Minibinder design against a RiboL-PSP-HEPN domain-containing protein

The target is a RiboL-PSP-HEPN domain-containing protein from Eubacteriales.

Target sequence: MEKASTLEGFEKALFSLDSKLSGVINTKLEIRAIGGFAMMYYGIRNKGYTIDIDSLTYKFDLIVSKLIEEVGEELGLEDDWLNTDCAMLEGFMNELAQEITWRDSKYVFKNIDLKVPDILGLIRSKAKAIHDGGLVPRSTDKKDLIDLLRNMEVNSIEEINSNEELKFIKSKYDRCYKYLCDIECW

Starting binder sequence: LSEKFKRKARRFGRKMEKWPMLLGYIVRPTAESPEGGKMTPQTRKDLRVLIADMINSLADLILEYLKQ

A model of the two together, with the target as the first chain:
Amino acid sequence: MEKASTLEGFEKALFSLDSKLSGVINTKLEIRAIGGFAMMYYGIRNKGYTIDIDSLTYKFDLIVSKLIEEVGEELGLEDDWLNTDCAMLEGFMNELAQEITWRDSKYVFKNIDLKVPDILGLIRSKAKAIHDGGLVPRSTDKKDLIDLLRNMEVNSIEEINSNEELKFIKSKYDRCYKYLCDIECW
Amino acid sequence: LSEKFKRKARRFGRKMEKWPMLLGYIVRPTAESPEGGKMTPQTRKDLRVLIADMINSLADLILEYLKQ
């Protein structure tokens, strides 16, 4: 029974964590949220729920991890509702993070520096996930990619081919490109 | 089963969902370039980290089960 939450649920969790971090850390906690949280942040995801916030940053200090667990328990979230599992492989993380344009979030925190990718950065992260998934990419990554492309008003492989900003899909993530070729339009 | 075990089991499940993609990332350069398929030092390090995560996650779950 996984404890999914809405954008509002994660917002409450982030502000609770921000409060608990006061007096505990000397510099702001960096969070670079990707995945379902970022999709919901932009209002793009069909489902308004996700299980966690995936941060493309190095592993949190033990004391920060404990506070994350406390917030999760208090608010009915998983104890790893904020995690860096997507970044545990340094090469994987560096390959993606350096190519993303990070944007400051709309929230005002005292102890958290939260950034989210721009739309192209989200497309890049989903294209990479589909490419790396090989023969068994996750259906949620495919659906999210299509929703992101629709948000940019790109609805066919022909429009992918004519969009200079999306050329990286064919050149870097050819298995994702082949998937888009197979479905032709969306 | 205890609530602690159930939490660890759910965490194990969430980690397992990500492992195929991470393994695909690791093996794809080797599979797509068989003659030049030497694993780089970075990829070798990443493989060790992934394998350690798999083993430690399973061990943590098993040890918690044995406390029941």
């Amino acid at each position: 029974m996984e404890k999914a939450s809405t954008l509002e649920g994660f917002e409450k969790a982030l502000f609770s964590l921000d409060s608990k971090l006061s007096g505990v850390i000397n510099t702001k906690l960096e969070i670079r949220a990707i995945g379902g949280f970022a999709m919901m942040y932009y209002g793009i995801r069909n489902k308004g729920y996700t299980i966690d916030i995936d941060s493309l940053t190095y592993k949190f200090d033990l004391i920060v991890s404990k506070l994350i667990e406390e917030v999760g328990e208090e608010l009915g979230l998983e104890d790893d509702w904020l995690n860096t599992d997507c970044a545990m492989l340094e090469g994987f993380m560096n390959e993606l993070a350096q190519e993303i344009t990070w944007r400051d979030s709309k929230y005002v925190f005292k102890n958290i520096d939260l950034k989210v990718p721009d739309i192209l950065g989200l497309i890049r992260s989903k294209a990479k996930a589909i490419h790396d998934g090989g023969l068994v990419p996750r259906s949620t990554d495919k659906k999210d990619l299509i929703d992101l492309l629709r948000n940019m008003e790109v609805n066919s492989i022909e429009e992918i081919n004519s969009n200079e900003e999306l050329k990286f899909i064919k050149s870097k993530y050819d298995r994702c490109y082949k998937y888009l070729c197979d479905i032709e339009c969306w | 089963l205890s609530e602690k075990f159930k939490r660890k089991a759910r965490r194990f499940g969430r980690k397992m969902e990500k492992w195929p993609m991470l393994l695909g990332y690791i093996v794809r350069p080797t599979a797509e370039s068989p003659e030049g398929g030497k694993m780089t030092p970075q990829t070798r390090k990443d493989l060790r980290v992934l394998i350690a995560d798999m083993i430690n996650s399973l061990a943590d779950l098993i040890l918690e089960y044995l406390k029941q």

All structures here, and all judgments of whether a substitution strengthens, weakens or preserves binding, come from computation rather than measurement.

The first candidate carries K15P, and in simulations of the complex it binds far less favorably than its parent, the starting design. K15 sits in the binder's first helix and only grazes target D85. With proline there, no reliable bound arrangement emerges. So small a contact is unlikely to explain the loss. Proline lacks a backbone amide hydrogen and probably disrupts the helix itself.

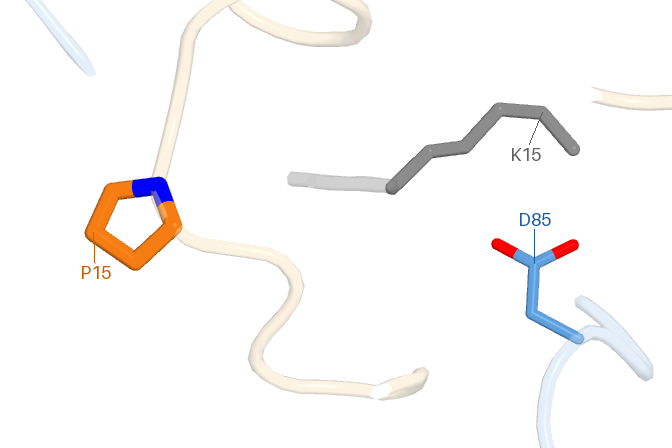
K15P near target D85, with the variant overlaid on the parent's pose and the old side chain in gray, the new one in orange and target residues in blue. Here and below, any dashes link polar atoms that lie close in one sampled model; some don't hold up in repeat predictions, and the text doesn't count them.

Swapped into the parent, Y25T is predicted to impair binding. Y25, also in the first helix, lies against target L89, G91, F92 and D132 and hydrogen bonds to the backbone of G91 and F92. Threonine still touches F92 and hydrogen bonds to D132, but it gives up the backbone bonds and the contacts with L89 and G91. Binder L22 also loses touch with target F92. The shorter side chain seems unable to span this patch.

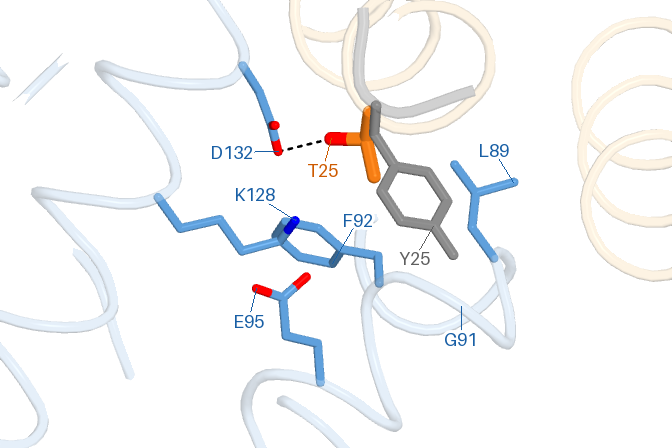
Y25T with target L89, G91, F92 and D132.

The E17D candidate is built from the same parent and is predicted to be neither appreciably stronger nor weaker. E17, in the first helix, sits near the like charge of target E2. The shorter aspartate avoids it and just brushes target R138. Elsewhere, binder K18 loses its salt bridge to target D52, and binder Y25 its bond to the target G91 backbone, which may offset any relief from repulsion.

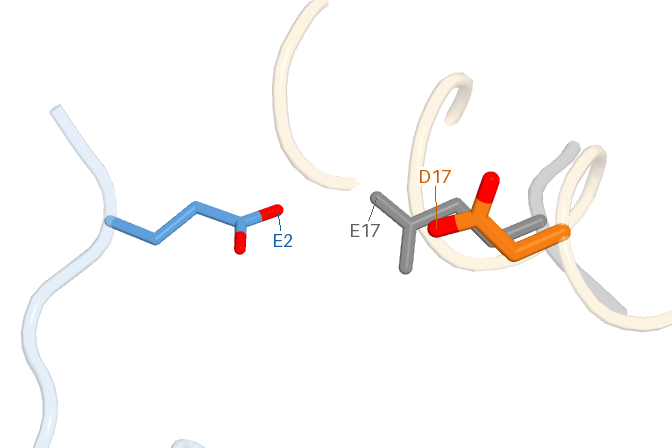
E17D with target E2.

With K18R set against the parent, the variant is predicted to bind tighter. K18, in the first helix, forms salt bridges with target D52, D54 and D85. Arginine keeps the D54 bridge and rests against target C86, while binder P20 gains contact with target V136. The gain comes despite the lost bridges, so the longer reach and flat guanidinium group may simply fit this acidic site better. K18R is carried forward into the new parent.

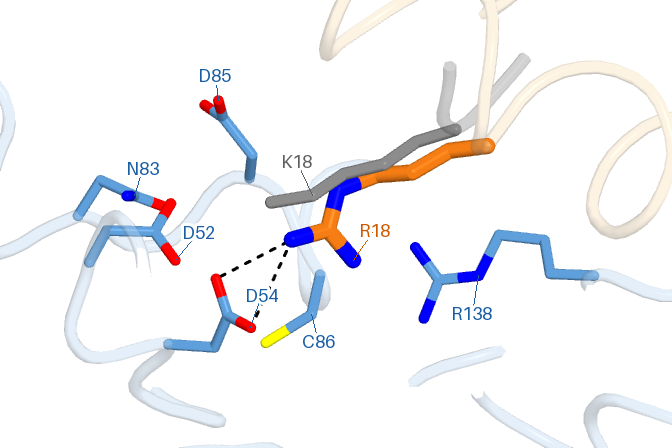
K18R with target D52, D54, D85 and C86.

Given Y25N, predicted binding drops sharply. In this parent, Y25 contacts target L89, G91, F92, E95 and D132 and hydrogen bonds to the F92 backbone. Asparagine still touches F92 and finds hydrogen bonds to target K128 and D132, but the backbone bond and most of the packing disappear. As with threonine, new polar contacts appear to be a poor trade for what tyrosine provides.

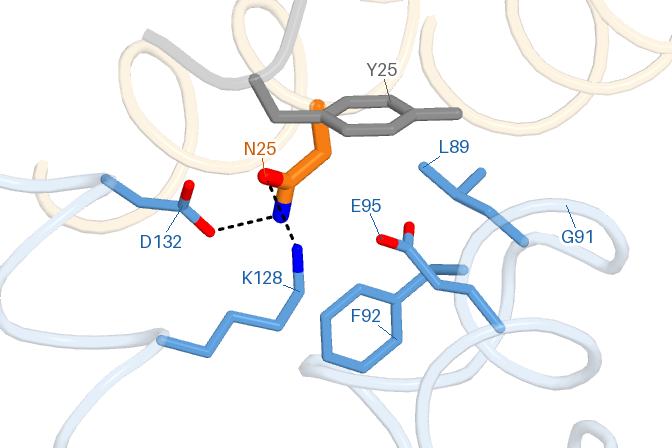
Y25N with target L89, G91, F92, K128 and D132.

In simulations, the R14P candidate binds far less favorably than the parent. R14 extends from the first helix to touch target I51 and form salt bridges with target E78 and D80. Proline keeps only the I51 contact, and binder R18 and P20 lose their contacts with target C86 and V136. Both the missing charge and a distorted helix could contribute, and this substitution cannot separate them.

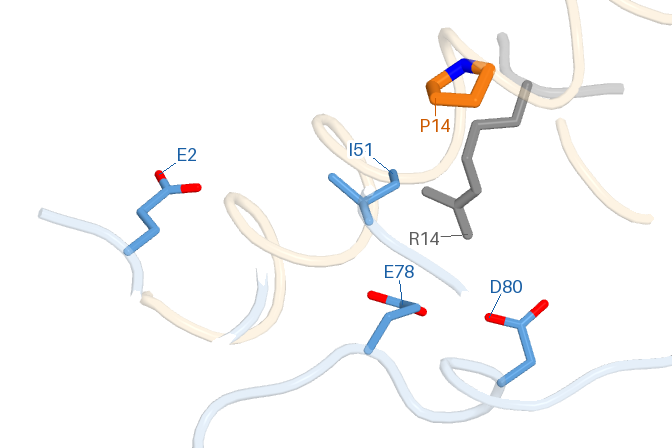
R14P with target I51, E78 and D80.

Introducing Q42H is predicted to weaken binding. Q42, in the binder's second helix, sits against target G91, which histidine only skims. Nearby, binder D46 loses its hydrogen bonds to the backbone of target E90 and G91. The stiffer ring may fit poorly against this stretch of backbone and unsettle its neighbor's bonds.

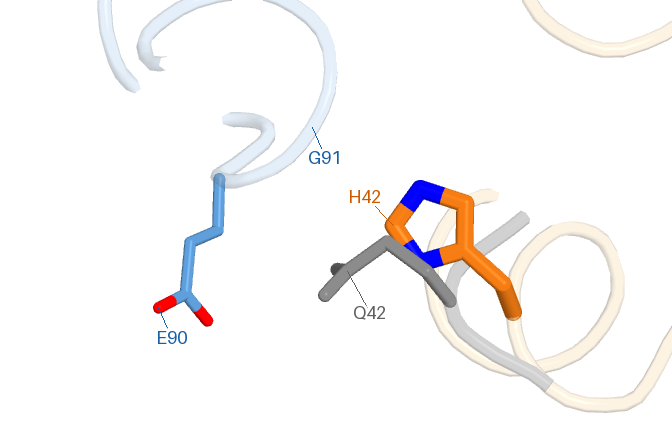
Q42H with target E90 and G91.

The next candidate adds R28I to the parent and comes out about equal in predicted strength. R28, in the first helix, forms a salt bridge with target E95 but also lies close to the positive charge of target K128. Isoleucine loses both the attraction and the repulsion, and leans against target D132 and R175. These changes plausibly cancel, and the parent keeps its arginine.

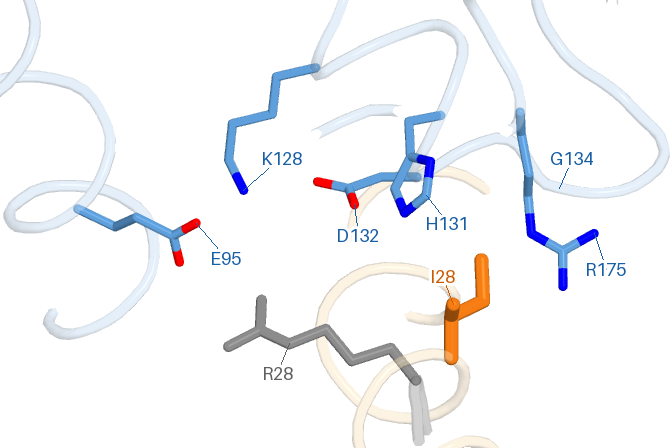
R28I with target E95, K128, D132 and R175.

Compared with the parent, the R14G candidate is predicted to bind much more weakly. Glycine makes no lasting target contact, so the packing with target I51 and the salt bridges to target E78 and D80 all go. Proline and glycine both remove the positive charge, which suggests that arginine matters beside this acidic loop. Both are also poor helix formers, so some of the cost may be structural.

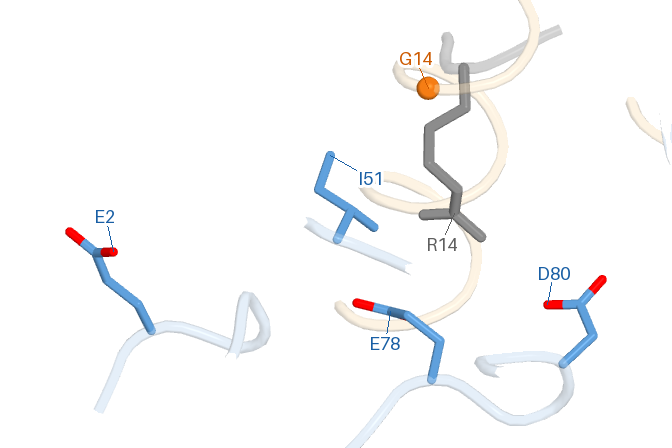
R14G with target I51, E78 and D80.

Predicted binding falls steeply with Y25W. Tryptophan keeps tyrosine's contacts with target L89, G91, F92 and D132, but it hydrogen bonds to target E95 instead of the F92 backbone. Binder P20 and M21 also lose contact with target V136 and F92, respectively. A large aromatic ring is apparently not enough. Threonine, asparagine and tryptophan all lose the backbone bond, which points to tyrosine's particular shape and hydroxyl placement as what this site needs.

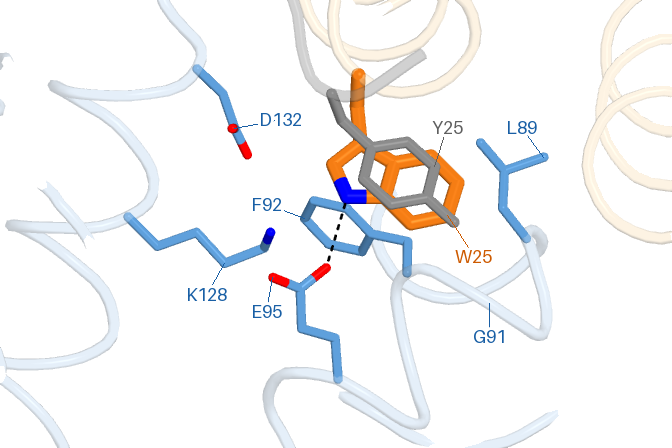
Y25W with target L89, G91, F92, E95 and D132.

In the modelled complex, the L22F candidate binds more favorably than the parent. L22, in the first helix, touches target L89 and F92. Phenylalanine keeps those contacts and also reaches target C86 and M88, probably covering this hydrophobic patch more completely. Binder R10 gains contact with target M1, while binder R14 loses its salt bridge to target E78, so that bridge looks dispensable. L22F joins K18R in the parent.

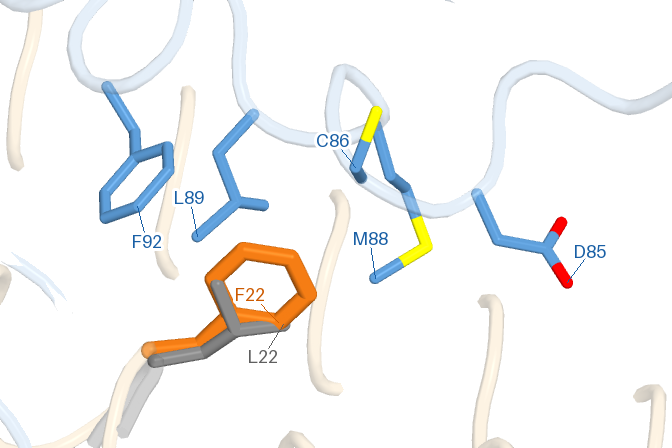
L22F with target C86, M88, L89 and F92.

Swapped into this parent, R7Y leaves predicted binding essentially unchanged. R7, early in the first helix, forms a salt bridge with target D79. Tyrosine instead lies along target E78, D79 and D80 and hydrogen bonds to D80. The broader contact seems to be worth about as much as the charge pair it replaces, and the substitution is not kept.

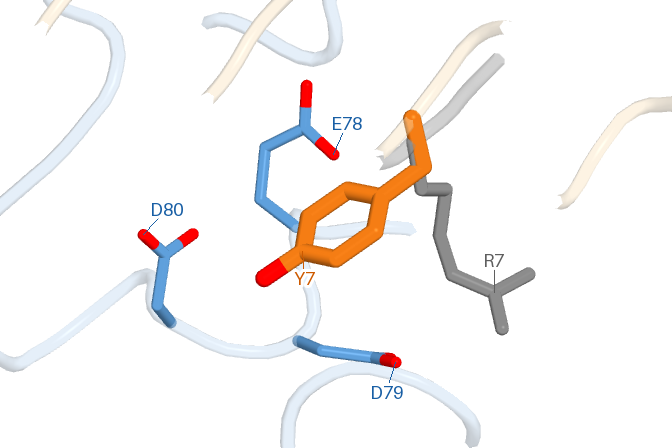
R7Y with target E78, D79 and D80.

The P29K candidate, built from the same parent, is predicted to be the stronger binder. P29, late in the first helix, has no persistent contact with the target, whereas lysine forms a salt bridge with target E95. Binder Y25 gains a hydrogen bond to the target G91 backbone and contact with D132, though it loses L89, and binder E32 comes near the like charge of target E95. The new bridge is a likely source of the gain, and removing a helical proline may also help. P29K is carried forward.

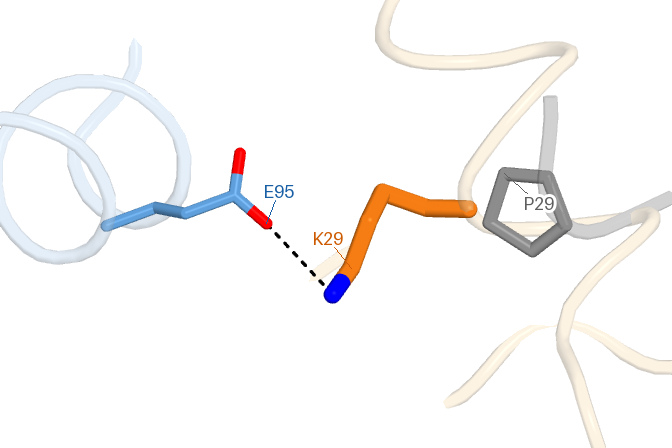
P29K with target E95.

For L50M versus the parent, the prediction is that they bind about the same. L50, in the second helix, is only in glancing contact with target M88 and L89. Methionine settles against L89, and binder E32 is no longer close to target E95. Exchanging similar hydrophobic side chains at the rim of the patch seems to matter little, and leucine stays.

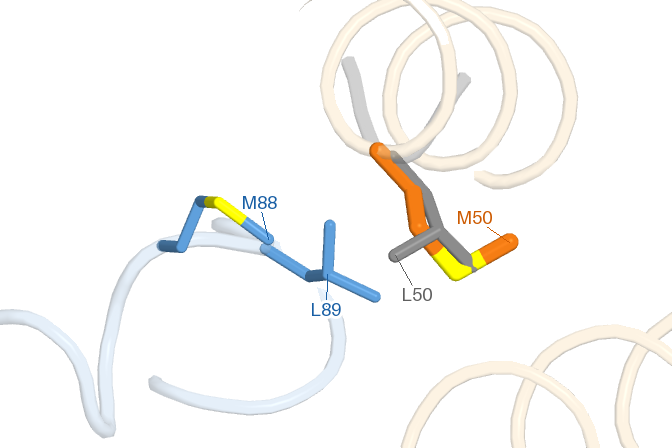
L50M with target M88 and L89.

With D46F, predicted binding drops. D46, in the second helix, touches target L89 and hydrogen bonds to the backbone of target E90 and G91. Phenylalanine contacts the same residues but cannot make those bonds. Binder Q42 also loses target G91, and binder K45 loses its salt bridge to target E90. Although it borders the hydrophobic patch, this spot appears to need a small hydrogen bond acceptor for the target's backbone amides.

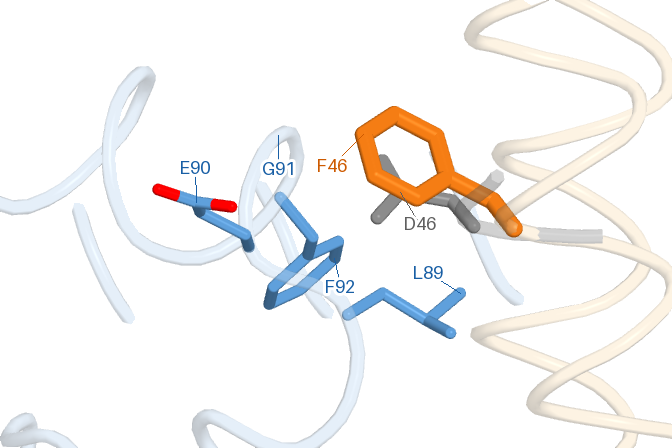
D46F with target L89, E90 and G91.

In simulations, the K6V candidate binds about as favorably as the parent. Position 6 is near the start of the first helix, and neither lysine nor valine holds a contact with the target, which fits the lack of effect. The substitution is not kept.

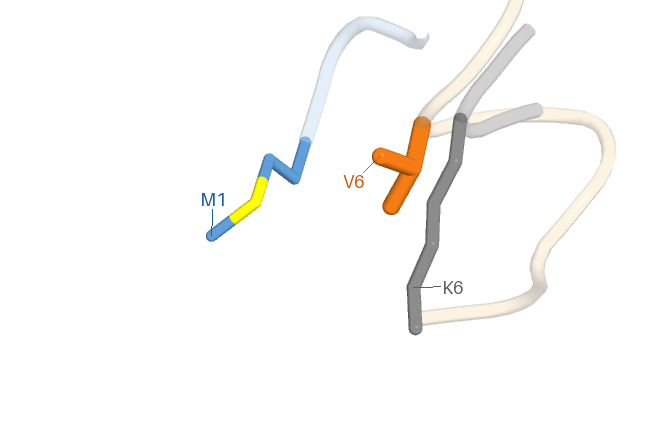
K6V with target M1.

The best design overall combines K18R, L22F and P29K. It is predicted to bind far better than the starting design, and its interface is modelled with confidence.

Final binder sequence: LSEKFKRKARRFGRKMERWPMFLGYIVRKTAESPEGGKMTPQTRKDLRVLIADMINSLADLILEYLKQ

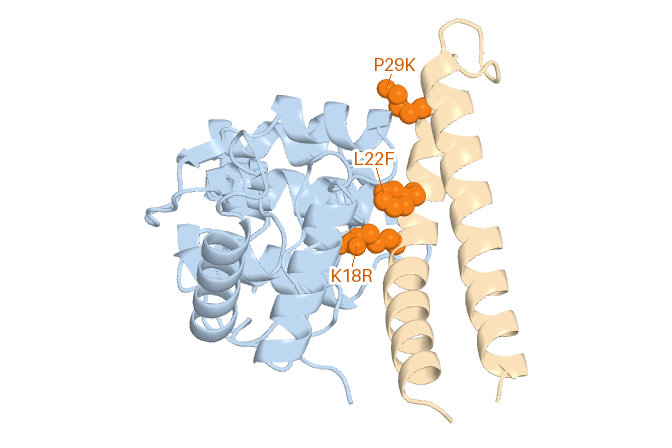
The final complex, with the target in pale blue, the binder in pale orange and the side chains that differ from the start as orange spheres.

The predictions favor a binder that covers the target's hydrophobic patch at C86, M88, L89 and F92 and hydrogen bonds to the adjoining backbone. Binder position 22 does better with phenylalanine than leucine, flanked by M21 and V49, which are not varied here. Position 25 favors tyrosine, bonded to the backbone of target G91 and F92. In the second helix, aspartate at 46 meets the backbone of target E90 and G91, with glutamine at 42 beside it.

Around this center, the predictions favor long, positively charged side chains facing the target's acidic residues: binder R14 toward target D80, R18 toward target D54 and K29 toward target E95. Binder positions 6, 7, 17, 28 and 50 tolerate the substitutions tried without a clear gain. The changes to avoid are proline at 14 or 15, glycine at 14, smaller polar residues or tryptophan at 25, and rings at 42 or 46 that cost the hydrogen bonds to the target's backbone.